How does a small protein take hold of a surface crowded with charges of both signs, which water already solvates well? That is the problem posed by the NTP pyrophosphohydrolase MazG-like domain-containing protein from Virgisporangium. The site is mostly helical, with acids and nonpolar side chains along its middle and arginines toward either end.

The target sequence: MSETEGAIRTIAERVRTRHADDRTCLDTQILCLAEEVGEAIQAYRRATGRARQPATWESVAEELADIVIVTRVTAELAGIDLDTAIKRKLAAIEARGGV

The starting design, an 81-residue minibinder that meets the site with two helices: NGRRLSDKETDKLFASILKDVKKGLKKVLDLDTEIIENEDKMSEEEFKEKVSKLDDLHDEYQEIIARGKDQLIAAKSPSNQ

Folding the sequences together gives this model.
Amino acid sequence: MSETEGAIRTIAERVRTRHADDRTCLDTQILCLAEEVGEAIQAYRRATGRARQPATWESVAEELADIVIVTRVTAELAGIDLDTAIKRKLAAIEARGGV
Amino acid sequence: NGRRLSDKETDKLFASILKDVKKGLKKVLDLDTEIIENEDKMSEEEFKEKVSKLDDLHDEYQEIIARGKDQLIAAKSPSNQ
Repeated sequence: MSETEGAIRTIAERVRTRHADDRTCLDTQILCLAEEVGEAIQAYRRATGRARQPATWESVAEELADIVIVTRVTAELAGIDLDTAIKRKLAAIEARGGV
Repeated sequence: NGRRLSDKETDKLFASILKDVKKGLKKVLDLDTEIIENEDKMSEEEFKEKVSKLDDLHDEYQEIIARGKDQLIAAKSPSNQ
């Protein structure tokens, strides 16, 4: 198991202990995804001059990384094999000739 | 009351939170779209005012989410009455 995979599982276990049951845990994780999308939008606005404060494109990269991390934590909590799901999706996209 | 919500009650709460999140994001995206489409027609002062309002809408969106997360945790964790 890579260090990144180990860190994702550690975060997932920490998240799991904060909730009484799996349903509220997953509902909360969906809201975390919405949060990170908002942060990415703000970082993009800052990088393109549509915010009070500027930011670099590294800030955009950091928020995109946060989306990936939350996605992987959510998949771990839901028992989803995310790598397999991605492979199936890519095959479907290729089979129809585009995105 | 300090009673734990049922699964059905929690689903209604989550649906309400999702409606608020959707509205909050729509406000952010609608204003950002307006700015992009009309930037060349705005004074510098008008542009700065709209960008500042857009930052405020972003903060409102994130507050909606923060409250929603707290509400979901509280719904299944009986606390003091």

Every structure and binding effect here is computed, and none is measured.

Is tighter or looser binding predicted after S52E, in the binder's second helix?

Result: Looser. The serine rests against the target's loop residue R52 and hydrogen bonds to it, partly through backbone. Glutamate offers a complementary charge, yet the mutant has no reliable bound pose. Its side chain may be too long for so close a partner.

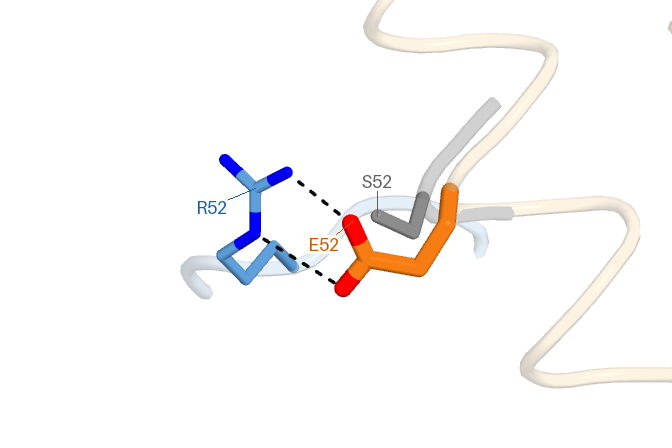
S52E beside target R52, with the old side chain in gray, the new one in orange and the target in blue. In every panel, a dashed line is a polar contact in that particular model; the text follows the consensus of the predictions, so the two can differ.

Is D59S, farther along that helix, deleterious to modelled binding?

Result: Yes, deleterious. The aspartate only grazes target R52, but with serine the binder cannot be placed with confidence. So faint a contact hardly explains the loss, though the charge may help at a distance.

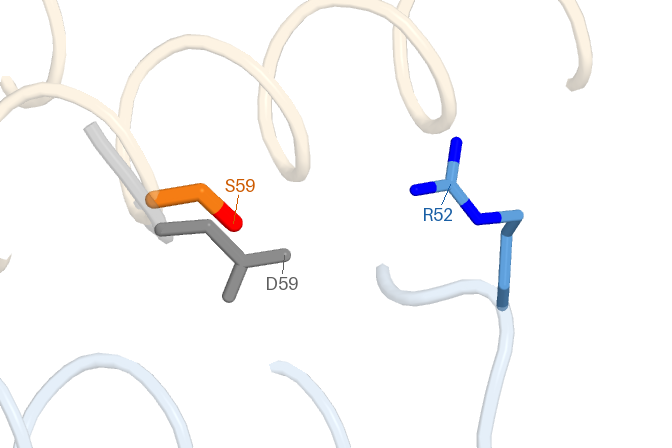
D59S with target R52.

With K76R, near the end of the second helix, is binding tightened or loosened?

Result: Tightened, by the look of the prediction. Lysine forms a salt bridge with target D21 and lies against target T24. Arginine keeps both interactions, despite coming close to the like charge of target R23. Its broad guanidinium group may pair better with the carboxylate. K76R is carried forward in the running best.

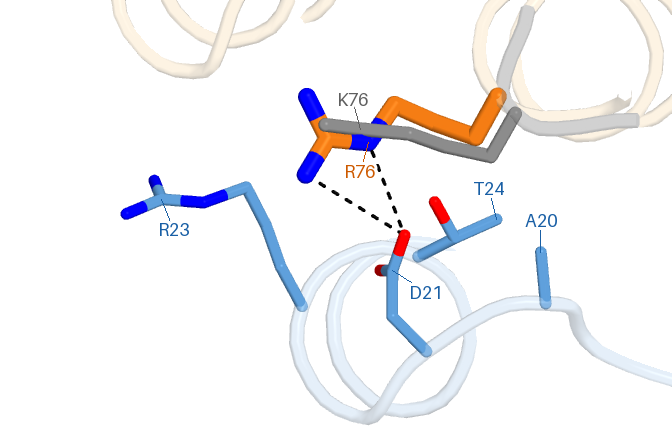
K76R among target A20, D21, R23 and T24.

Which direction does predicted affinity move with L72N, a helical turn earlier?

Result: Nowhere; it stays about level. Leucine leans on target D27, whereas asparagine merely brushes target T24, D27 and T28. The leucine's packing seems to contribute little, and the running best is unchanged.

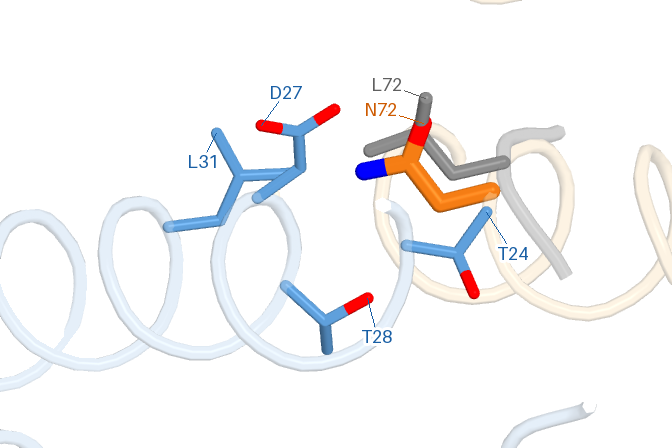
L72N facing target T24, D27, T28 and L31.

Should we expect tighter or looser binding after L54F, in the second helix?

Result: Much looser. Leucine sits against target R45, and with phenylalanine no convincing complex emerges. A rigid aromatic ring probably needs more room than this spot offers.

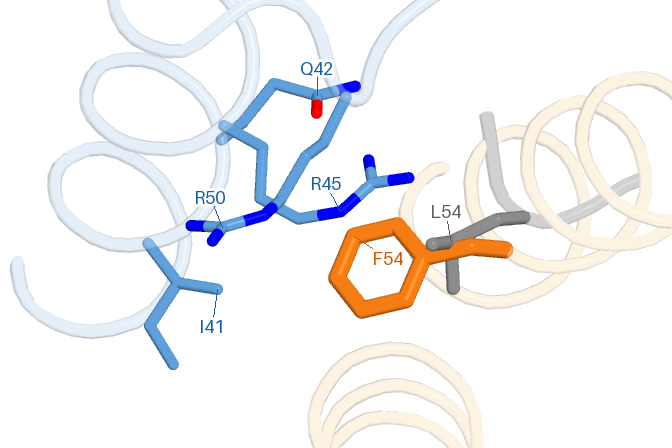
L54F among target I41, Q42, R45 and R50.

Is D56W, two residues along, predicted to be deleterious to binding?

Result: Yes, severely. The aspartate makes a salt bridge with target R52. Tryptophan removes the charge and adds a large ring system, either of which could explain why this mutant finds no dependable pose.

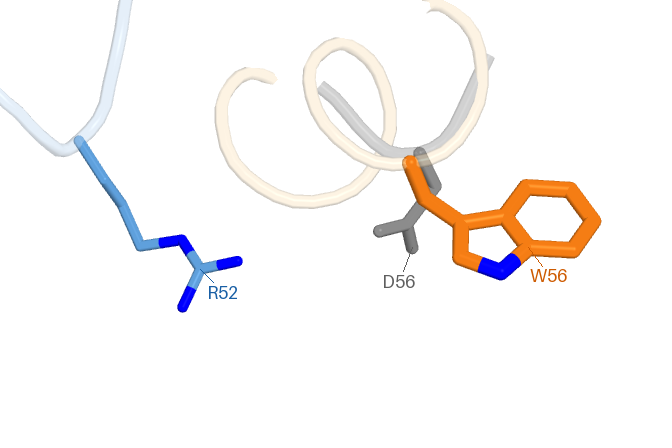
D56W beside target R52.

With D56E, which keeps the charge, is binding tightened or loosened?

Result: Greatly loosened, going by the model. The aspartate's bridge to target R52 disappears, and glutamate makes no lasting contact with the target. Charge alone is apparently insufficient: one extra methylene can carry a carboxylate out of position.

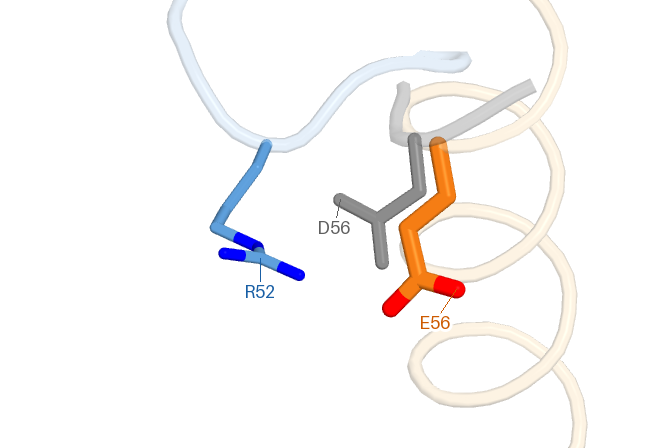
D56E beside target R52.

Which way does computed affinity move with D7W, early in the first helix?

Result: Steeply downward. The aspartate lies against target R23 in a salt bridge, while the tryptophan mutant's placement is uncertain. The lost ion pair, the added bulk or both may be responsible.

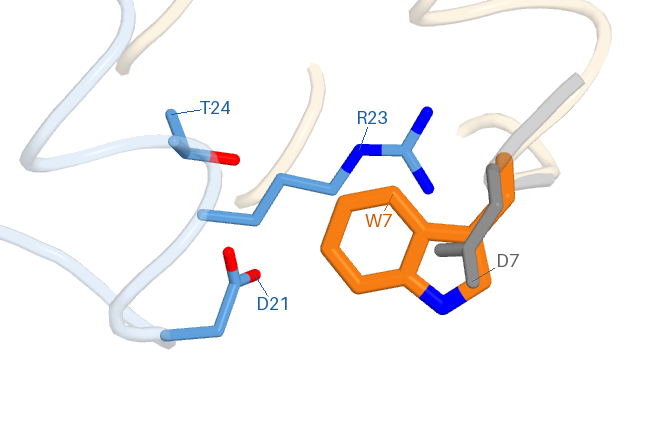
D7W near target D21, R23 and T24.

Tighter or looser binding in the model after V51E, in the second helix?

Result: Looser. Valine nestles against target R50 and A51. Glutamate still touches R50 and gains a salt bridge and a backbone hydrogen bond with target R45, while binder D55 and H58 pick up target Q42 and I41, respectively. But the A51 contact goes, binder D32 loses target R45 and R50, and binder I36 loses R50 too. The new acid may compete with D32 for the arginines, costing the first helix more than it gains.

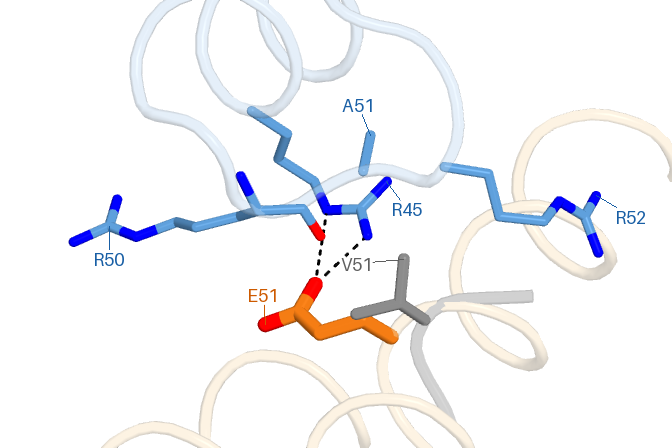
V51E among target R45, R50, A51 and R52.

Is Y61W, midway along the second helix, deleterious to predicted binding?

Result: Yes, strongly. Tyrosine lies over target A34 and G38 and hydrogen bonds to the A34 backbone. Tryptophan retains only the G38 contact, and binder H58 shifts toward G38, giving up its packing with target E39 and hydrogen bond to target Q42. Small target residues leave backbone accessible here, and tyrosine seems well shaped to reach it.

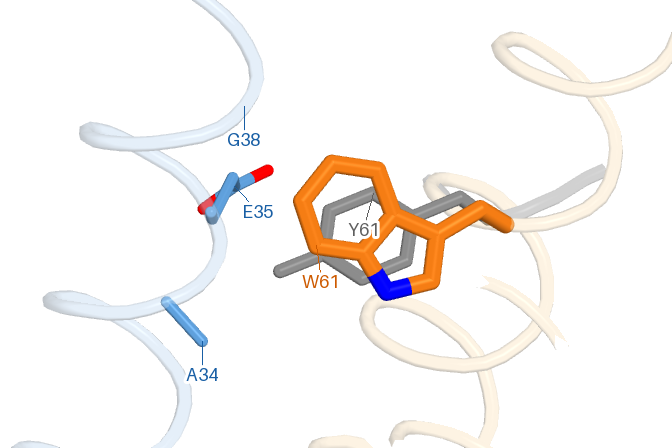
Y61W over target A34, E35 and G38.

With H58Y, a turn away, is binding tightened or loosened?

Result: Loosened a great deal, the prediction suggests. Histidine fits against target E39 and Q42, hydrogen bonding to the latter. Tyrosine leaves the complex poorly defined, perhaps because its longer side chain cannot fit among these polar neighbours.

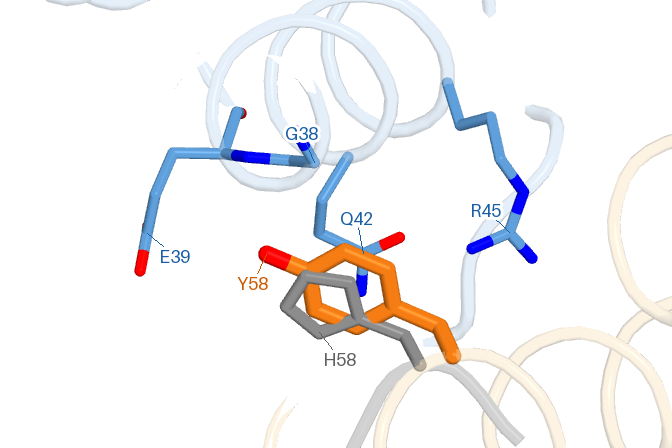
H58Y with target G38, E39, Q42 and R45.

Which direction does predicted affinity move with S52D, back in the second helix?

Result: Sharply upward. Aspartate preserves the serine's backbone hydrogen bond with target R52 and replaces the other hydrogen bond with a salt bridge. The gain comes even though binder H58 loses its hydrogen bond to target Q42. Glutamate brought the same charge to this position in the starting design and fared worse, so the shorter reach probably matters. S52D joins K76R in the running best.

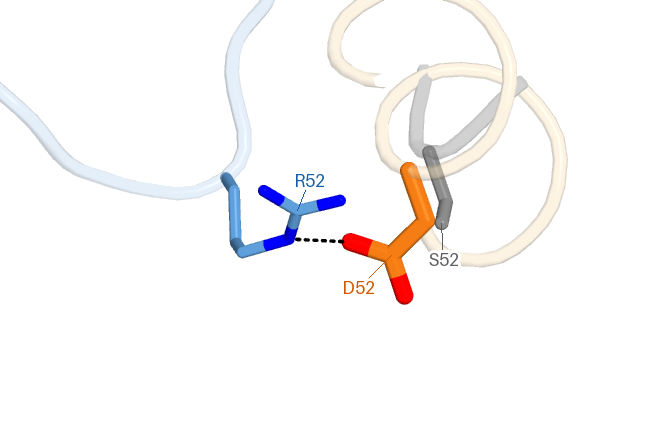
S52D beside target R52.

Is binding computed to be tighter or looser after D32W, in the first helix?

Result: Neither, really. Aspartate touches target R45 and bridges to target R50; tryptophan instead spreads over target I41, Y44 and R45. Binder E39 and F47 take up contact with R50, binder H58 regains its bond to target Q42, and binder F14 slips off target I30. The exchanges appear to cancel, and D32 stays.

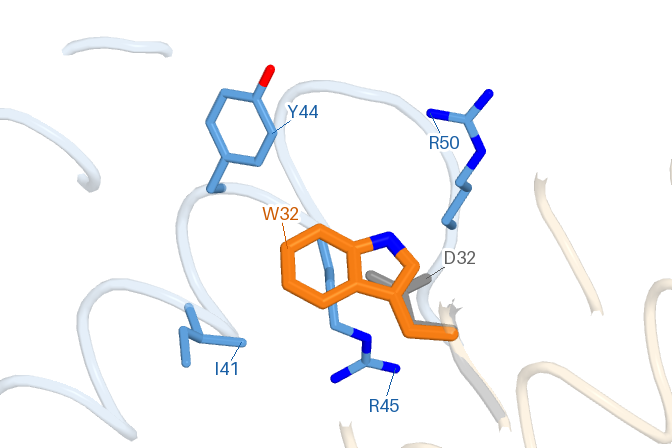
D32W among target I41, Y44, R45 and R50.

Is L54K expected to be deleterious to binding?

Result: Yes, highly deleterious. Where leucine meets target R45, lysine would bring a positive charge into an arginine-rich patch. Repulsion is a plausible reason that no trustworthy pose is found.

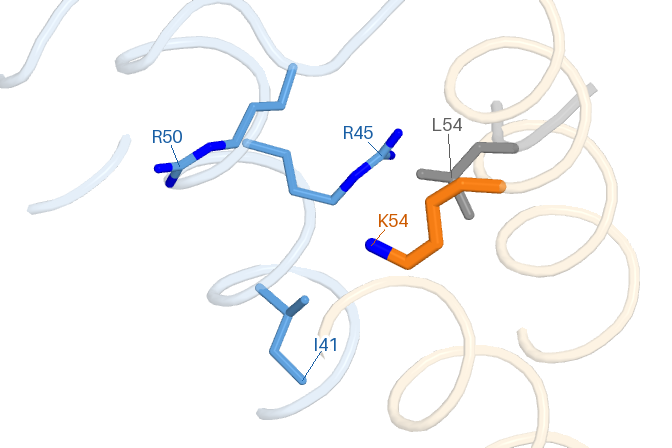
L54K near target I41, R45 and R50.

With L54T at the same position, is binding tightened or loosened?

Result: Tightened, as modelled. Threonine keeps the leucine's contact with target R45, which now also forms a salt bridge with binder D32 and a backbone hydrogen bond with binder V51. Binder L29 comes to rest on target I41. Unlike phenylalanine or lysine, a small neutral side chain may let its neighbours close in. The running best now carries L54T with S52D and K76R.

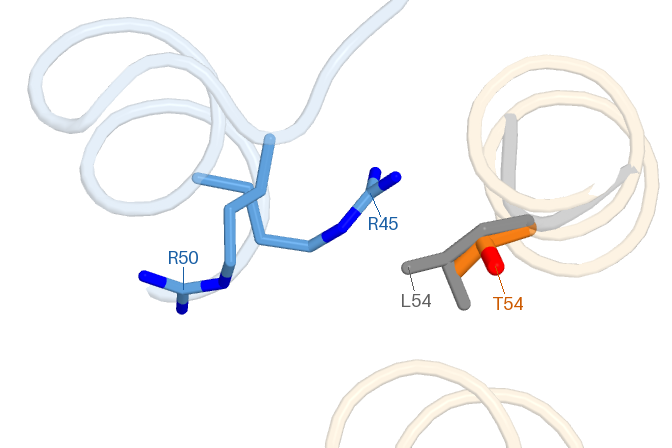
L54T beside target R45 and R50.

Where does predicted affinity go with L72E?

Result: Nowhere to speak of. Glutamate lies against target D27 as leucine does, but sets like charges side by side. Meanwhile binder D11 is no longer close to D27, so one repulsion may simply replace another. The substitution is not kept.

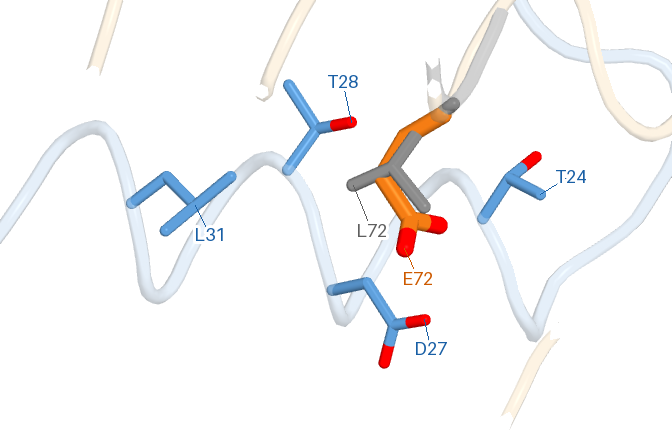
L72E facing target T24, D27, T28 and L31.

Tighter or looser predicted binding after L29V, in the first helix?

Result: Neither, really. Leucine reaches target I41, and the shorter valine has no consistent partner. That contact seems dispensable, so it is unlikely to be the main source of the gain from L54T. The running best keeps its leucine.

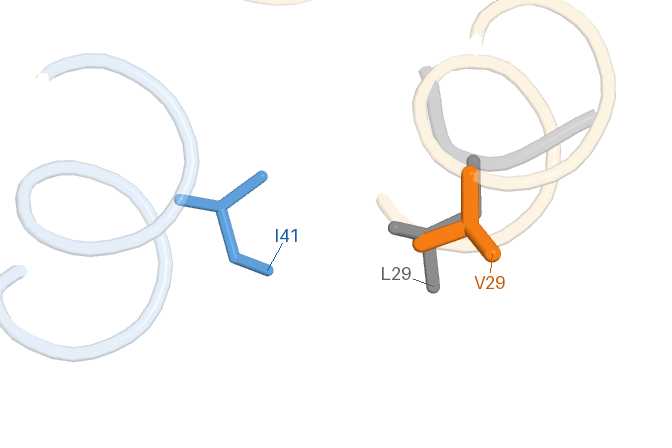
L29V with target I41.

Is L72K deleterious to computed binding?

Result: No, it is about neutral. Lysine keeps the leucine's contact with target D27 and adds a salt bridge to it, while binder R76 loses touch with target T24. An ion pair may barely repay the cost of shedding water, and this substitution is also left behind.

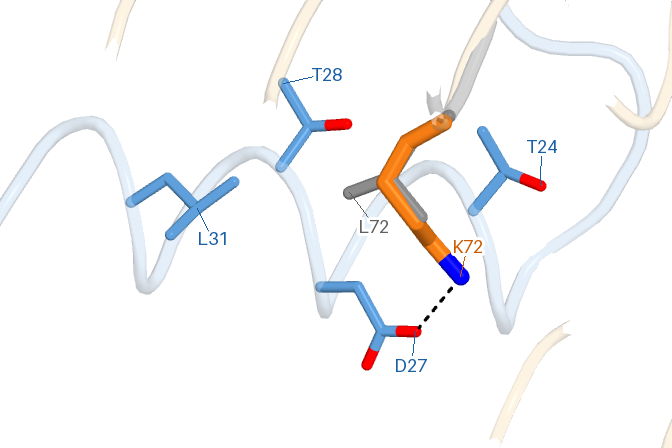
L72K facing target T24, D27, T28 and L31.

The best design overall is therefore S52D/L54T/K76R, with a confidently modelled interface and far better predicted binding than the start: NGRRLSDKETDKLFASILKDVKKGLKKVLDLDTEIIENEDKMSEEEFKEKVDKTDDLHDEYQEIIARGKDQLIAARSPSNQ

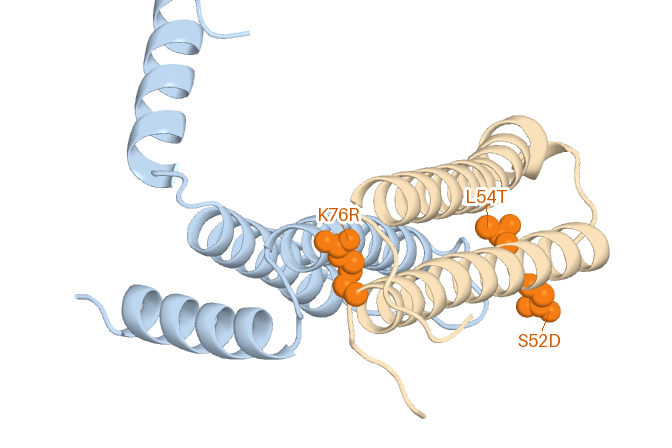
The whole final complex, with the target in pale blue, the binder in pale orange and the S52D/L54T/K76R side chains as orange spheres.

What, then, does this target want from a binder? The predictions favor short acids around target R52: aspartates at binder positions 52, 55 and 56, with D59 nearby. Beside target R45 they favor a small, neutral threonine at 54, and valine over glutamate at 51. In the middle they prefer the binder's H58 and Y61 to larger rings, and at the far end an arginine at 76 to pair with target D21. Aspartate is also preferred to tryptophan at 7, although its bridge to target R23 is not among the final contacts.

Binder F14, I17 and I65 cover the nonpolar patch around target L31, while binder Q62 and K69 engage target E35. Their importance, like that of D55, is inferred from the structure alone. Binder positions 29, 32 and 72 tolerate the substitutions tried, without benefit.

The predictions argue against lengthening the acids at 52 and 56, putting bulky rings at 54 or 56, and placing a positive charge at 54. They favor a complementary charge when its side chain has the reach to meet its partner and leaves the neighbouring salt bridges intact.